# A helical minibinder against ribosome-binding factor A

The starting design was a 65-residue, arginine-rich minibinder of two helices joined by a loop. It had no confidently placed pose on its target, ribosome-binding factor A from Hyphomicrobiales. All structures and binding effects described here were computed, and however plausible, none was measured.

Target: MSRQHHNGGEPSQRMLRVAELVRQVMSELLARGDINDPILTSHVISVPQVRMSPDLKLATIYVMPLGGKDVKEVVQALESHKKYLRGEISQKINMKFAPEIRFRADEAFQQGARIDEILNSDKVKRDTAQPDDEADPSA

Starting design: SRRRRLIAALRRFFRRFRRDQRRVVRRLLRRYGEPGSRRFRRAYYRFRERYYRQYRRLMRLLDRQ

Predicted starting complex, target first:
């Protein structure tokens, strides 16, 4: 409730290192395609970012399927395999306690890839034309 | 302001990313035939790592604002 936006604005270096390790392991698992799930094998899924909680007990793994289609189904499929995926991540990052994991769509990446939300927030301040921004197809 | 400049940079990043991803995906589909293939995934992974590094950098800077 009390806003997290003033979390100092700077994750610790440990948080950043662990987040990048989790991201790399998860990306490798998805790139190999070894998970026996028809939704996961029928999509090309990437991991734009991972965010750790400050206590390093929770890893939020943000995912984006190629094309942005079936995002809800992909997240649900990843969640259904979370015990297996957590075990794989734990082995590779060699931490005393494996973080809990959860999967979410990367909404910032998804919205940014469509650009409409960002353009709408700035349209009043744009007195000088920014043709590339105006050419956004969803304008 | 610094926040406004970062949003403009992110806007430019996504414009470039959309354009380049479309080109890469079309080329990979012609070459490998299906997005689930191991070779398609590897080539797409290499393409995305470059852009995702910059995306993460921009998002960390925005989080400070």

Each trial mutated the binder and was compared with the reference, the best design up to that point.

## The two helices

Trial 1, Y55M in the second helix, gave a poorer predicted binder. A flexible thioether replaced an aromatic ring and its hydroxyl, but neither design could be placed reliably, so no contact explained the result.

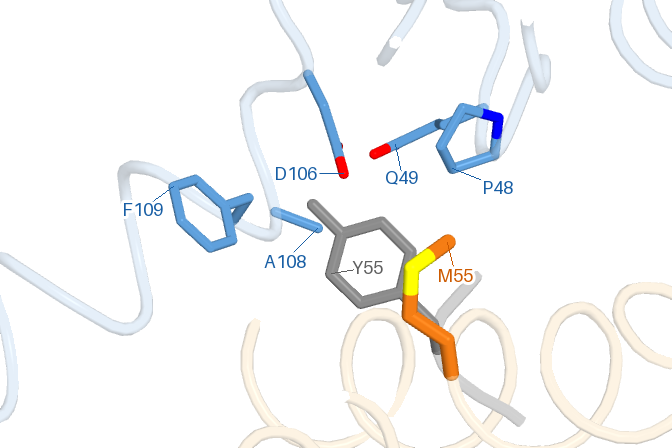
Binder mutation Y55M near target P48, D106 and F109, with the old side chain gray, the new one orange and target residues blue. These views use one predicted model apiece and draw its polar contacts as dashes; some don't hold up in repeat predictions, and the text doesn't count them.

In trial 2, F14R in the first helix ranked lower. It exchanged a hydrophobic ring for yet another positive charge, and the pose remained uncertain.

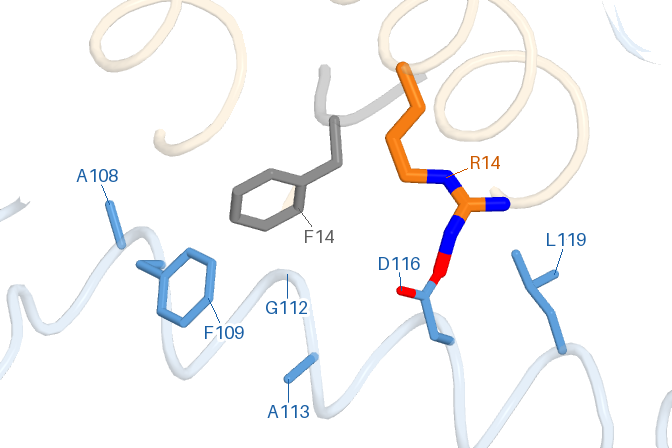
F14R beside target F109, G112 and D116.

Trial 3 combined F14Y/R15W and was predicted to impair binding. Adding a hydroxyl at 14 and a bulky indole next door did not settle the pose, and the two effects could not be separated.

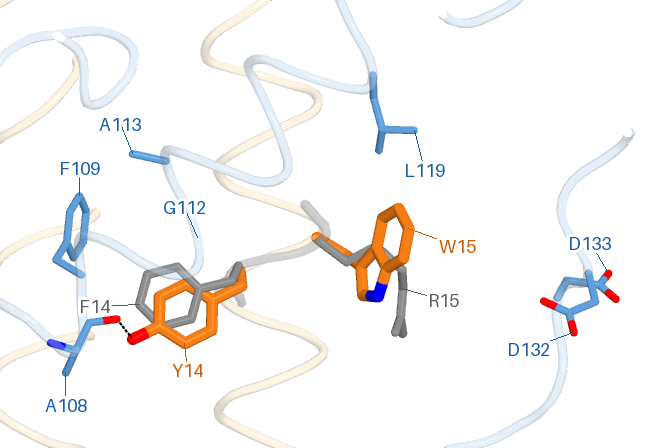
F14Y/R15W with target F109, G112, A113 and L119.

Trial 4, I7L/Q21E in the first helix, ranked far higher and became the reference. The binder now had a defined pose, although L7 made no consistent contact and E21 only grazed target L66. Leucine suits a helix better than isoleucine, and glutamate could have offset nearby binder arginines, but the contacts did not establish either explanation.

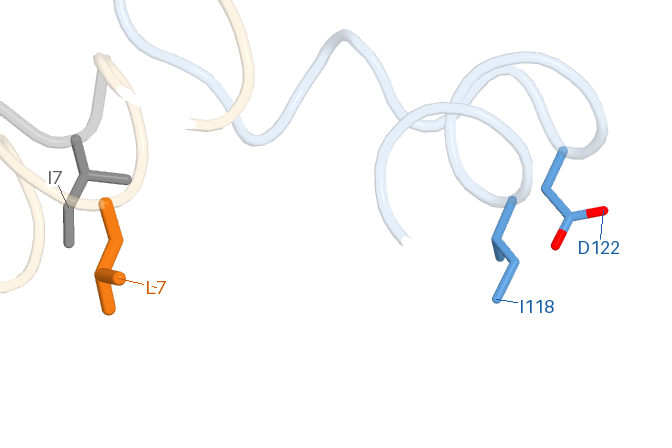
I7L near target I118 and D122.

## Contacts along the helical faces

R18M/Y45F, in trial 5, was a poorer predicted binder. M18 kept the arginine's packing on target A113 and added D116, while position 45 went from brushing target S27 to packing on A31. Elsewhere, binder Y55 lost its hydrogen bond to the backbone of target F109, which may have outweighed the added packing.

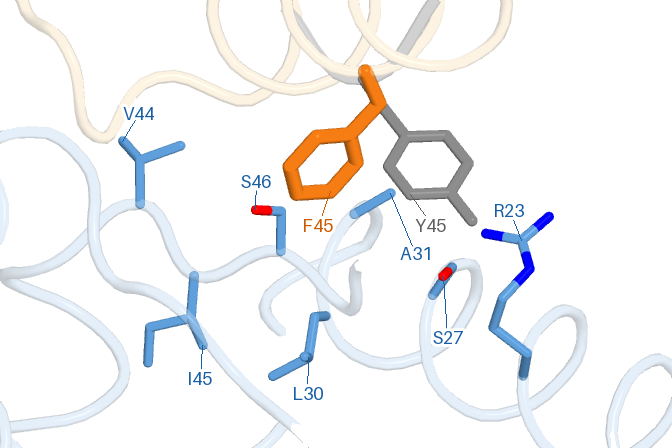
Y45F among target S27, L30, A31 and V44.

Trial 6, R41W/R56W in the second helix, ranked far lower and left no reliable pose. R41 had packed on target A31. R56 had formed a salt bridge with target E20, hydrogen-bonded to the P48 backbone and packed on R23, P48 and Q49, despite the like charge of R23. Tryptophan could not supply that salt bridge, though either mutation might have been responsible.

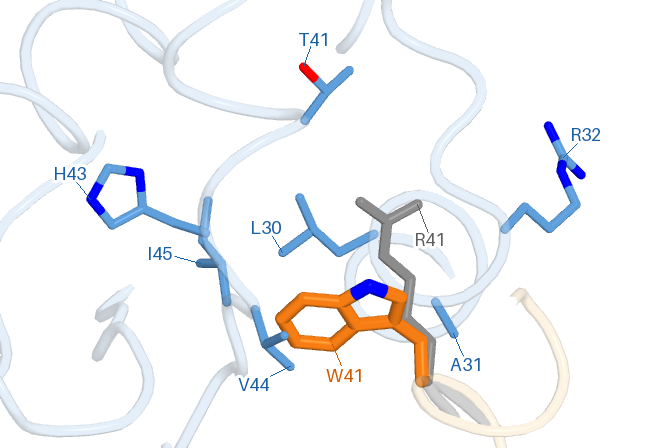
R41W, with the variant laid onto the earlier pose, near target A31, R32 and T41.

In trial 7, F13Q/Y55L was predicted to impair binding severely. Both rings had packed on target F109, and Y55 had also lain against P48 and D106, hydrogen-bonding to D106 and the F109 backbone. The mutations removed two aromatic surfaces and the tyrosine hydroxyl at once, a likely reason why the pose became uncertain.

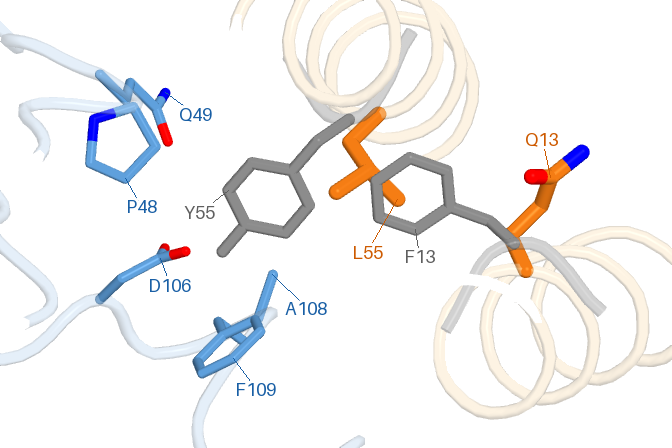
F13Q/Y55L around target P48, D106 and F109.

V25N/R41W made a much poorer predicted binder in trial 8. The light contact of V25 with target L66 and the packing of R41 on target A31 gave way to an unresolved pose. This second loss involving W41 cast suspicion on the bulky ring, although polar asparagine was also an unlikely partner for leucine.

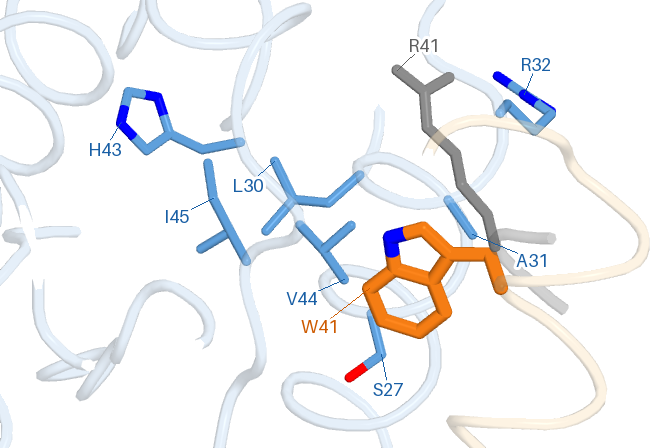
R41W beside target L30, A31 and R32.

Trial 9, F14D/P35I, also ranked far lower, with no dependable pose. F14 had covered target F109 and G112, and P35 in the binder's loop had just reached target V44. Aspartate would be costly to bury on that nonpolar patch, while losing proline could have loosened the loop.

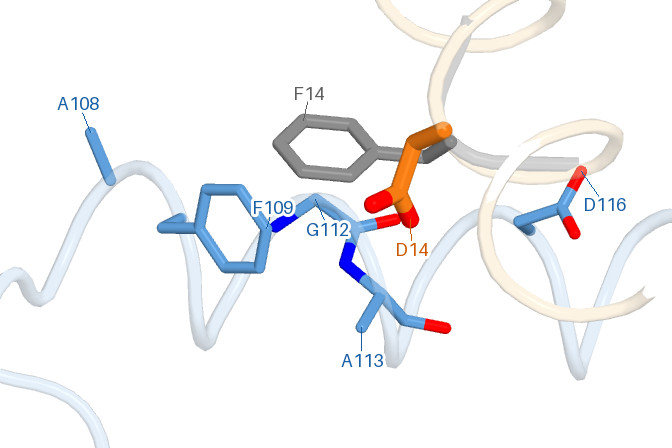
F14D, with the variant laid onto the earlier pose, near target F109 and G112.

## Around the target's S46–P48 loop

Trial 10, Y52F in the second helix, was predicted to improve binding and became the reference. The phenylalanine kept the tyrosine's packing on target S46, V47, P48 and F109 but gave up its hydrogen bond to S46. Binder R41 also gained a hydrogen bond to the backbone of target L30. This lone mutation suggested that the ring mattered more than the hydroxyl, whose bond may not have repaid the cost of shedding water.

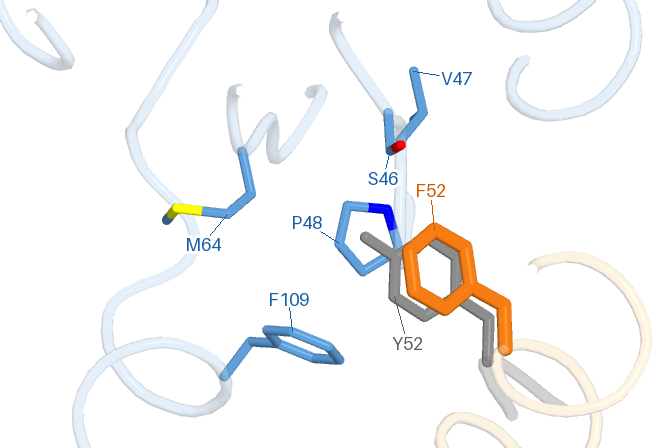
Y52F against target S46, V47, P48 and F109.

In trial 11, R11A/F52R ranked far lower, and the binder could no longer be placed with confidence. R11 had packed on target I115 and L119, which alanine would struggle to reach. Arginine at 52 brought a charge to the largely nonpolar site that phenylalanine had filled, so both changes were plausible liabilities.

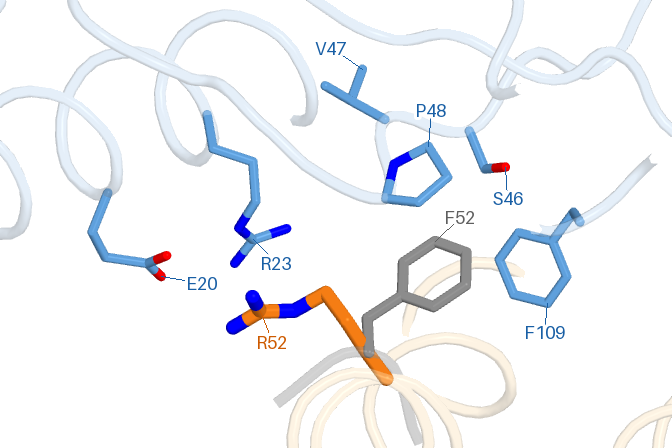
F52R near target S46, V47, P48 and F109.

R48M/R60I left predicted binding about unchanged in trial 12 and was not kept. R48 had packed on and hydrogen-bonded to target S46, whereas M48 made no steady contact. I60 packed on target L16 as the arginine had, and binder Y45 lost its packing on target L30. The lost contacts were apparently dispensable, or else offset by the isoleucine.

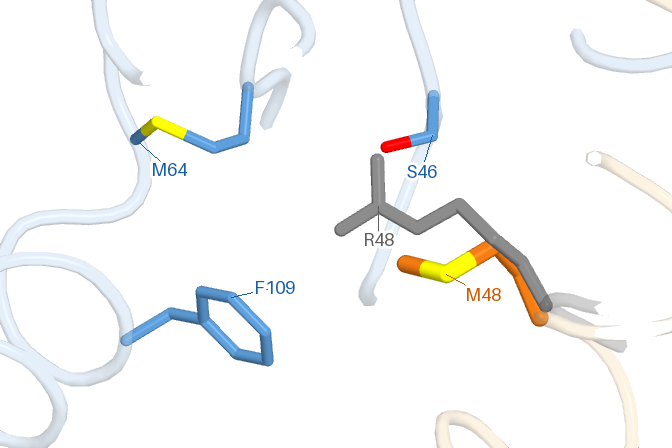
R48M near target S46, M64 and F109.

Trial 13, E21D/F52L, produced a much poorer predicted binder. D21 grazed target L66 just as E21 had. L52 still packed on target P48 and F109 but not on S46 or V47, and binder R48 also stopped packing on S46. Leucine seemed too small to span the site, though aspartate's weaker preference for helices could have contributed.

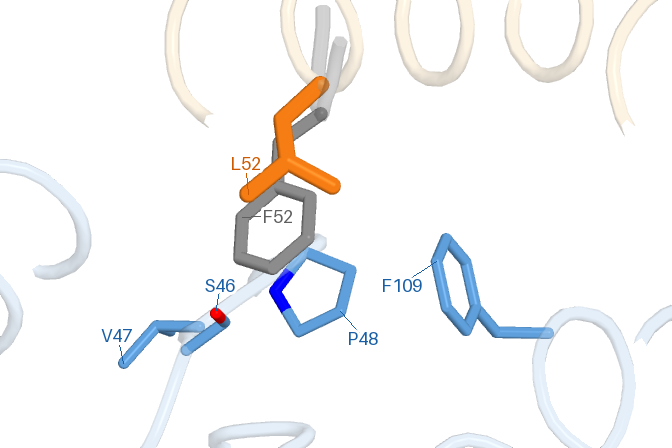
F52L with target S46, V47, P48 and F109.

In trial 14, F14L/D63E was predicted to impair binding greatly. Yet L14 still packed on target F109 and G112, and E63 preserved the salt bridge with target R51. The unchanged partners did not explain the loss; a less snug fit at either position was possible.

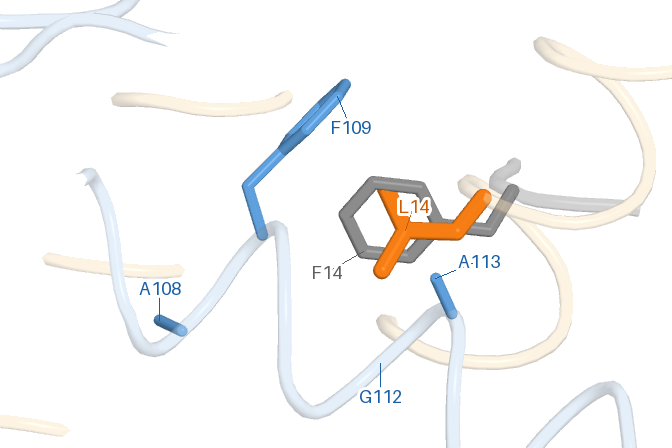
F14L beside target A108, F109, G112 and A113.

Trial 15 paired E21Q/F52L and ranked far lower. The restored Q21 packed more fully on target L66, but L52 again missed S46 and V47. Binder R18 and R48 gained hydrogen bonds to the backbones of target G112 and I45, respectively, while binder F40 and Y45 lost packing on target V44 and I45. The repeated pattern pointed to a need for the ring at 52, although leucine was never tested alone.

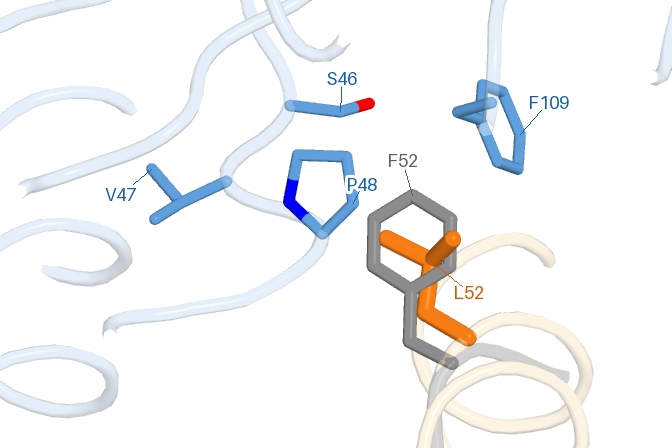
F52L facing target S46, V47, P48 and F109.

## The edges of the interface

Y44H/R64A, in trial 16, gave a better predicted binder and was carried forward. Y44 had packed on target V44 and L66, and the smaller histidine kept only V44. Position 64 had no steady contact in either form. Binder R48 gained a hydrogen bond to the backbone of target I45, while binder Y45 lost its own bond to that backbone and its packing on I45 and L30. A local rearrangement or the reduced positive charge might have helped, but neither mutation could be credited alone.

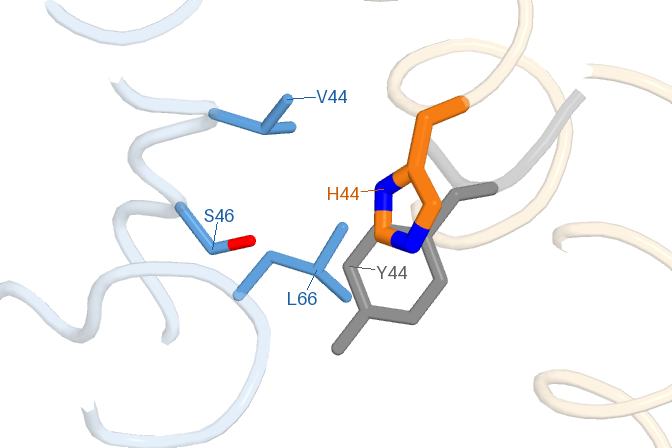
Y44H near target V44, S46 and L66.

Trial 17, L7I/M59E, ranked far lower and lost the defined pose. In this reference, L7 packed on target I115 and L119, and M59 on target A108. Returning to isoleucine may have disturbed the first contact, while glutamate put a charge where methionine had met a nonpolar side chain.

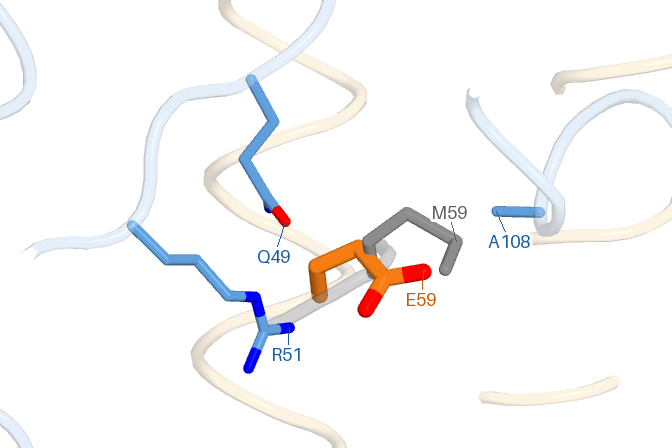
M59E near target Q49, R51 and A108.

In trial 18, L10V/D63E was a much poorer predicted binder. L10 had packed on target I115, but the shorter valine made no steady contact. E63 again kept the salt bridge with target R51. Binder R41 gained packing on target T41 while losing hydrogen bonds to the A31 and R32 backbones. The lost leucine contact was a reasonable explanation, but E63 had now accompanied two large losses.

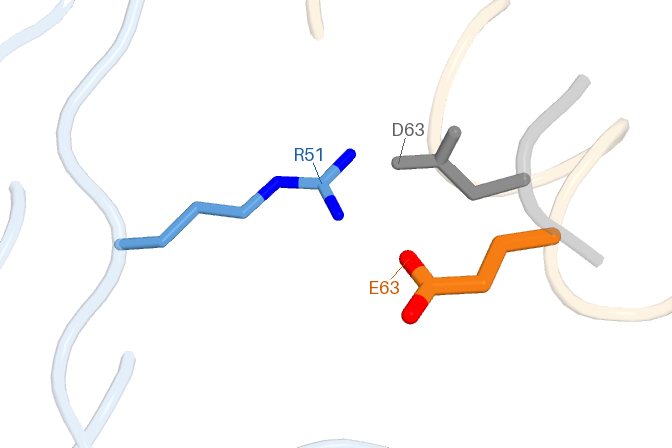
D63E beside target R51.

Trial 19, S37D/R41K, was predicted to improve binding and became the reference. Loop position 37 made no steady contact before or after. Lysine kept the arginine's packing on target A31 and its hydrogen bond to the T41 backbone, exchanging bonds to the A31 and R32 backbones for one to L40. Its compact charged tip may have suited these carbonyls, or D37 may have steadied the start of the second helix.

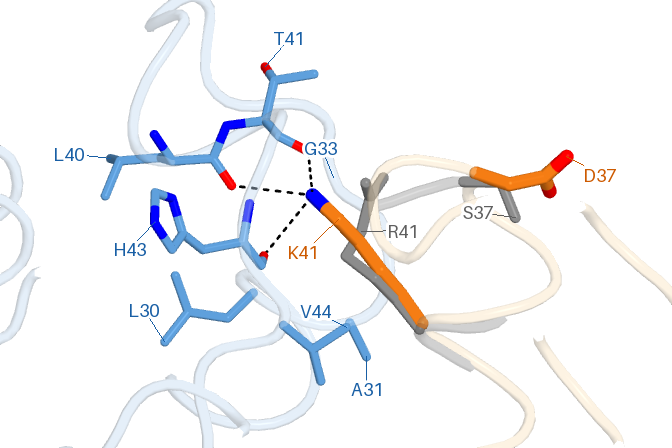
S37D/R41K near target A31, L40 and T41.

## The interface as a whole

The best design came from trial 19 and carried I7L/Q21E/S37D/R41K/Y44H/Y52F/R64A. It ranked far higher than the starting design and had a confidently predicted interface.

Final design: SRRRRLLAALRRFFRRFRRDERRVVRRLLRRYGEPGDRRFKRAHYRFRERYFRQYRRLMRLLDAQ

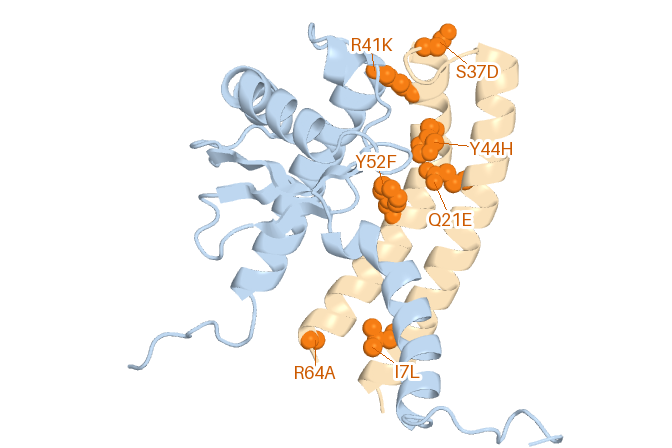
The final complex, with the target pale blue, the binder pale orange and side chains that differ from the start as orange spheres.

The predictions favored an aromatic core around target F109 and P48, supplied by binder F14, F17, F52 and Y55. The clearest evidence was at 52, where phenylalanine spanned target S46 to P48 and outranked tyrosine. At 55, tyrosine offered both packing and hydrogen bonds to target D106 and the F109 backbone. Binder E21, V25, F40 and H44 covered a second nonpolar patch at target L66 and V44.

Around this core, the favored design matched charges: binder R56 with target E20, E49 with R23, D63 with R51, R38 with D34 and R11 with D116. Slender, positively charged K41 and R48 reached the backbone of the target's L40–I45 loop. Leucines at 7 and 10 and glutamate at 21 were also favored, though only through paired mutations.

The predictions argued against charged or smaller replacements for the rings at 14, 52 and 55, tryptophan at 41 or 56, and lengthening D63. Most of these warnings also rested on paired changes. Overall, the modelled target favored broad aromatic packing bordered by complementary charges, and an extra hydrogen bond was no guarantee of a better predicted binder.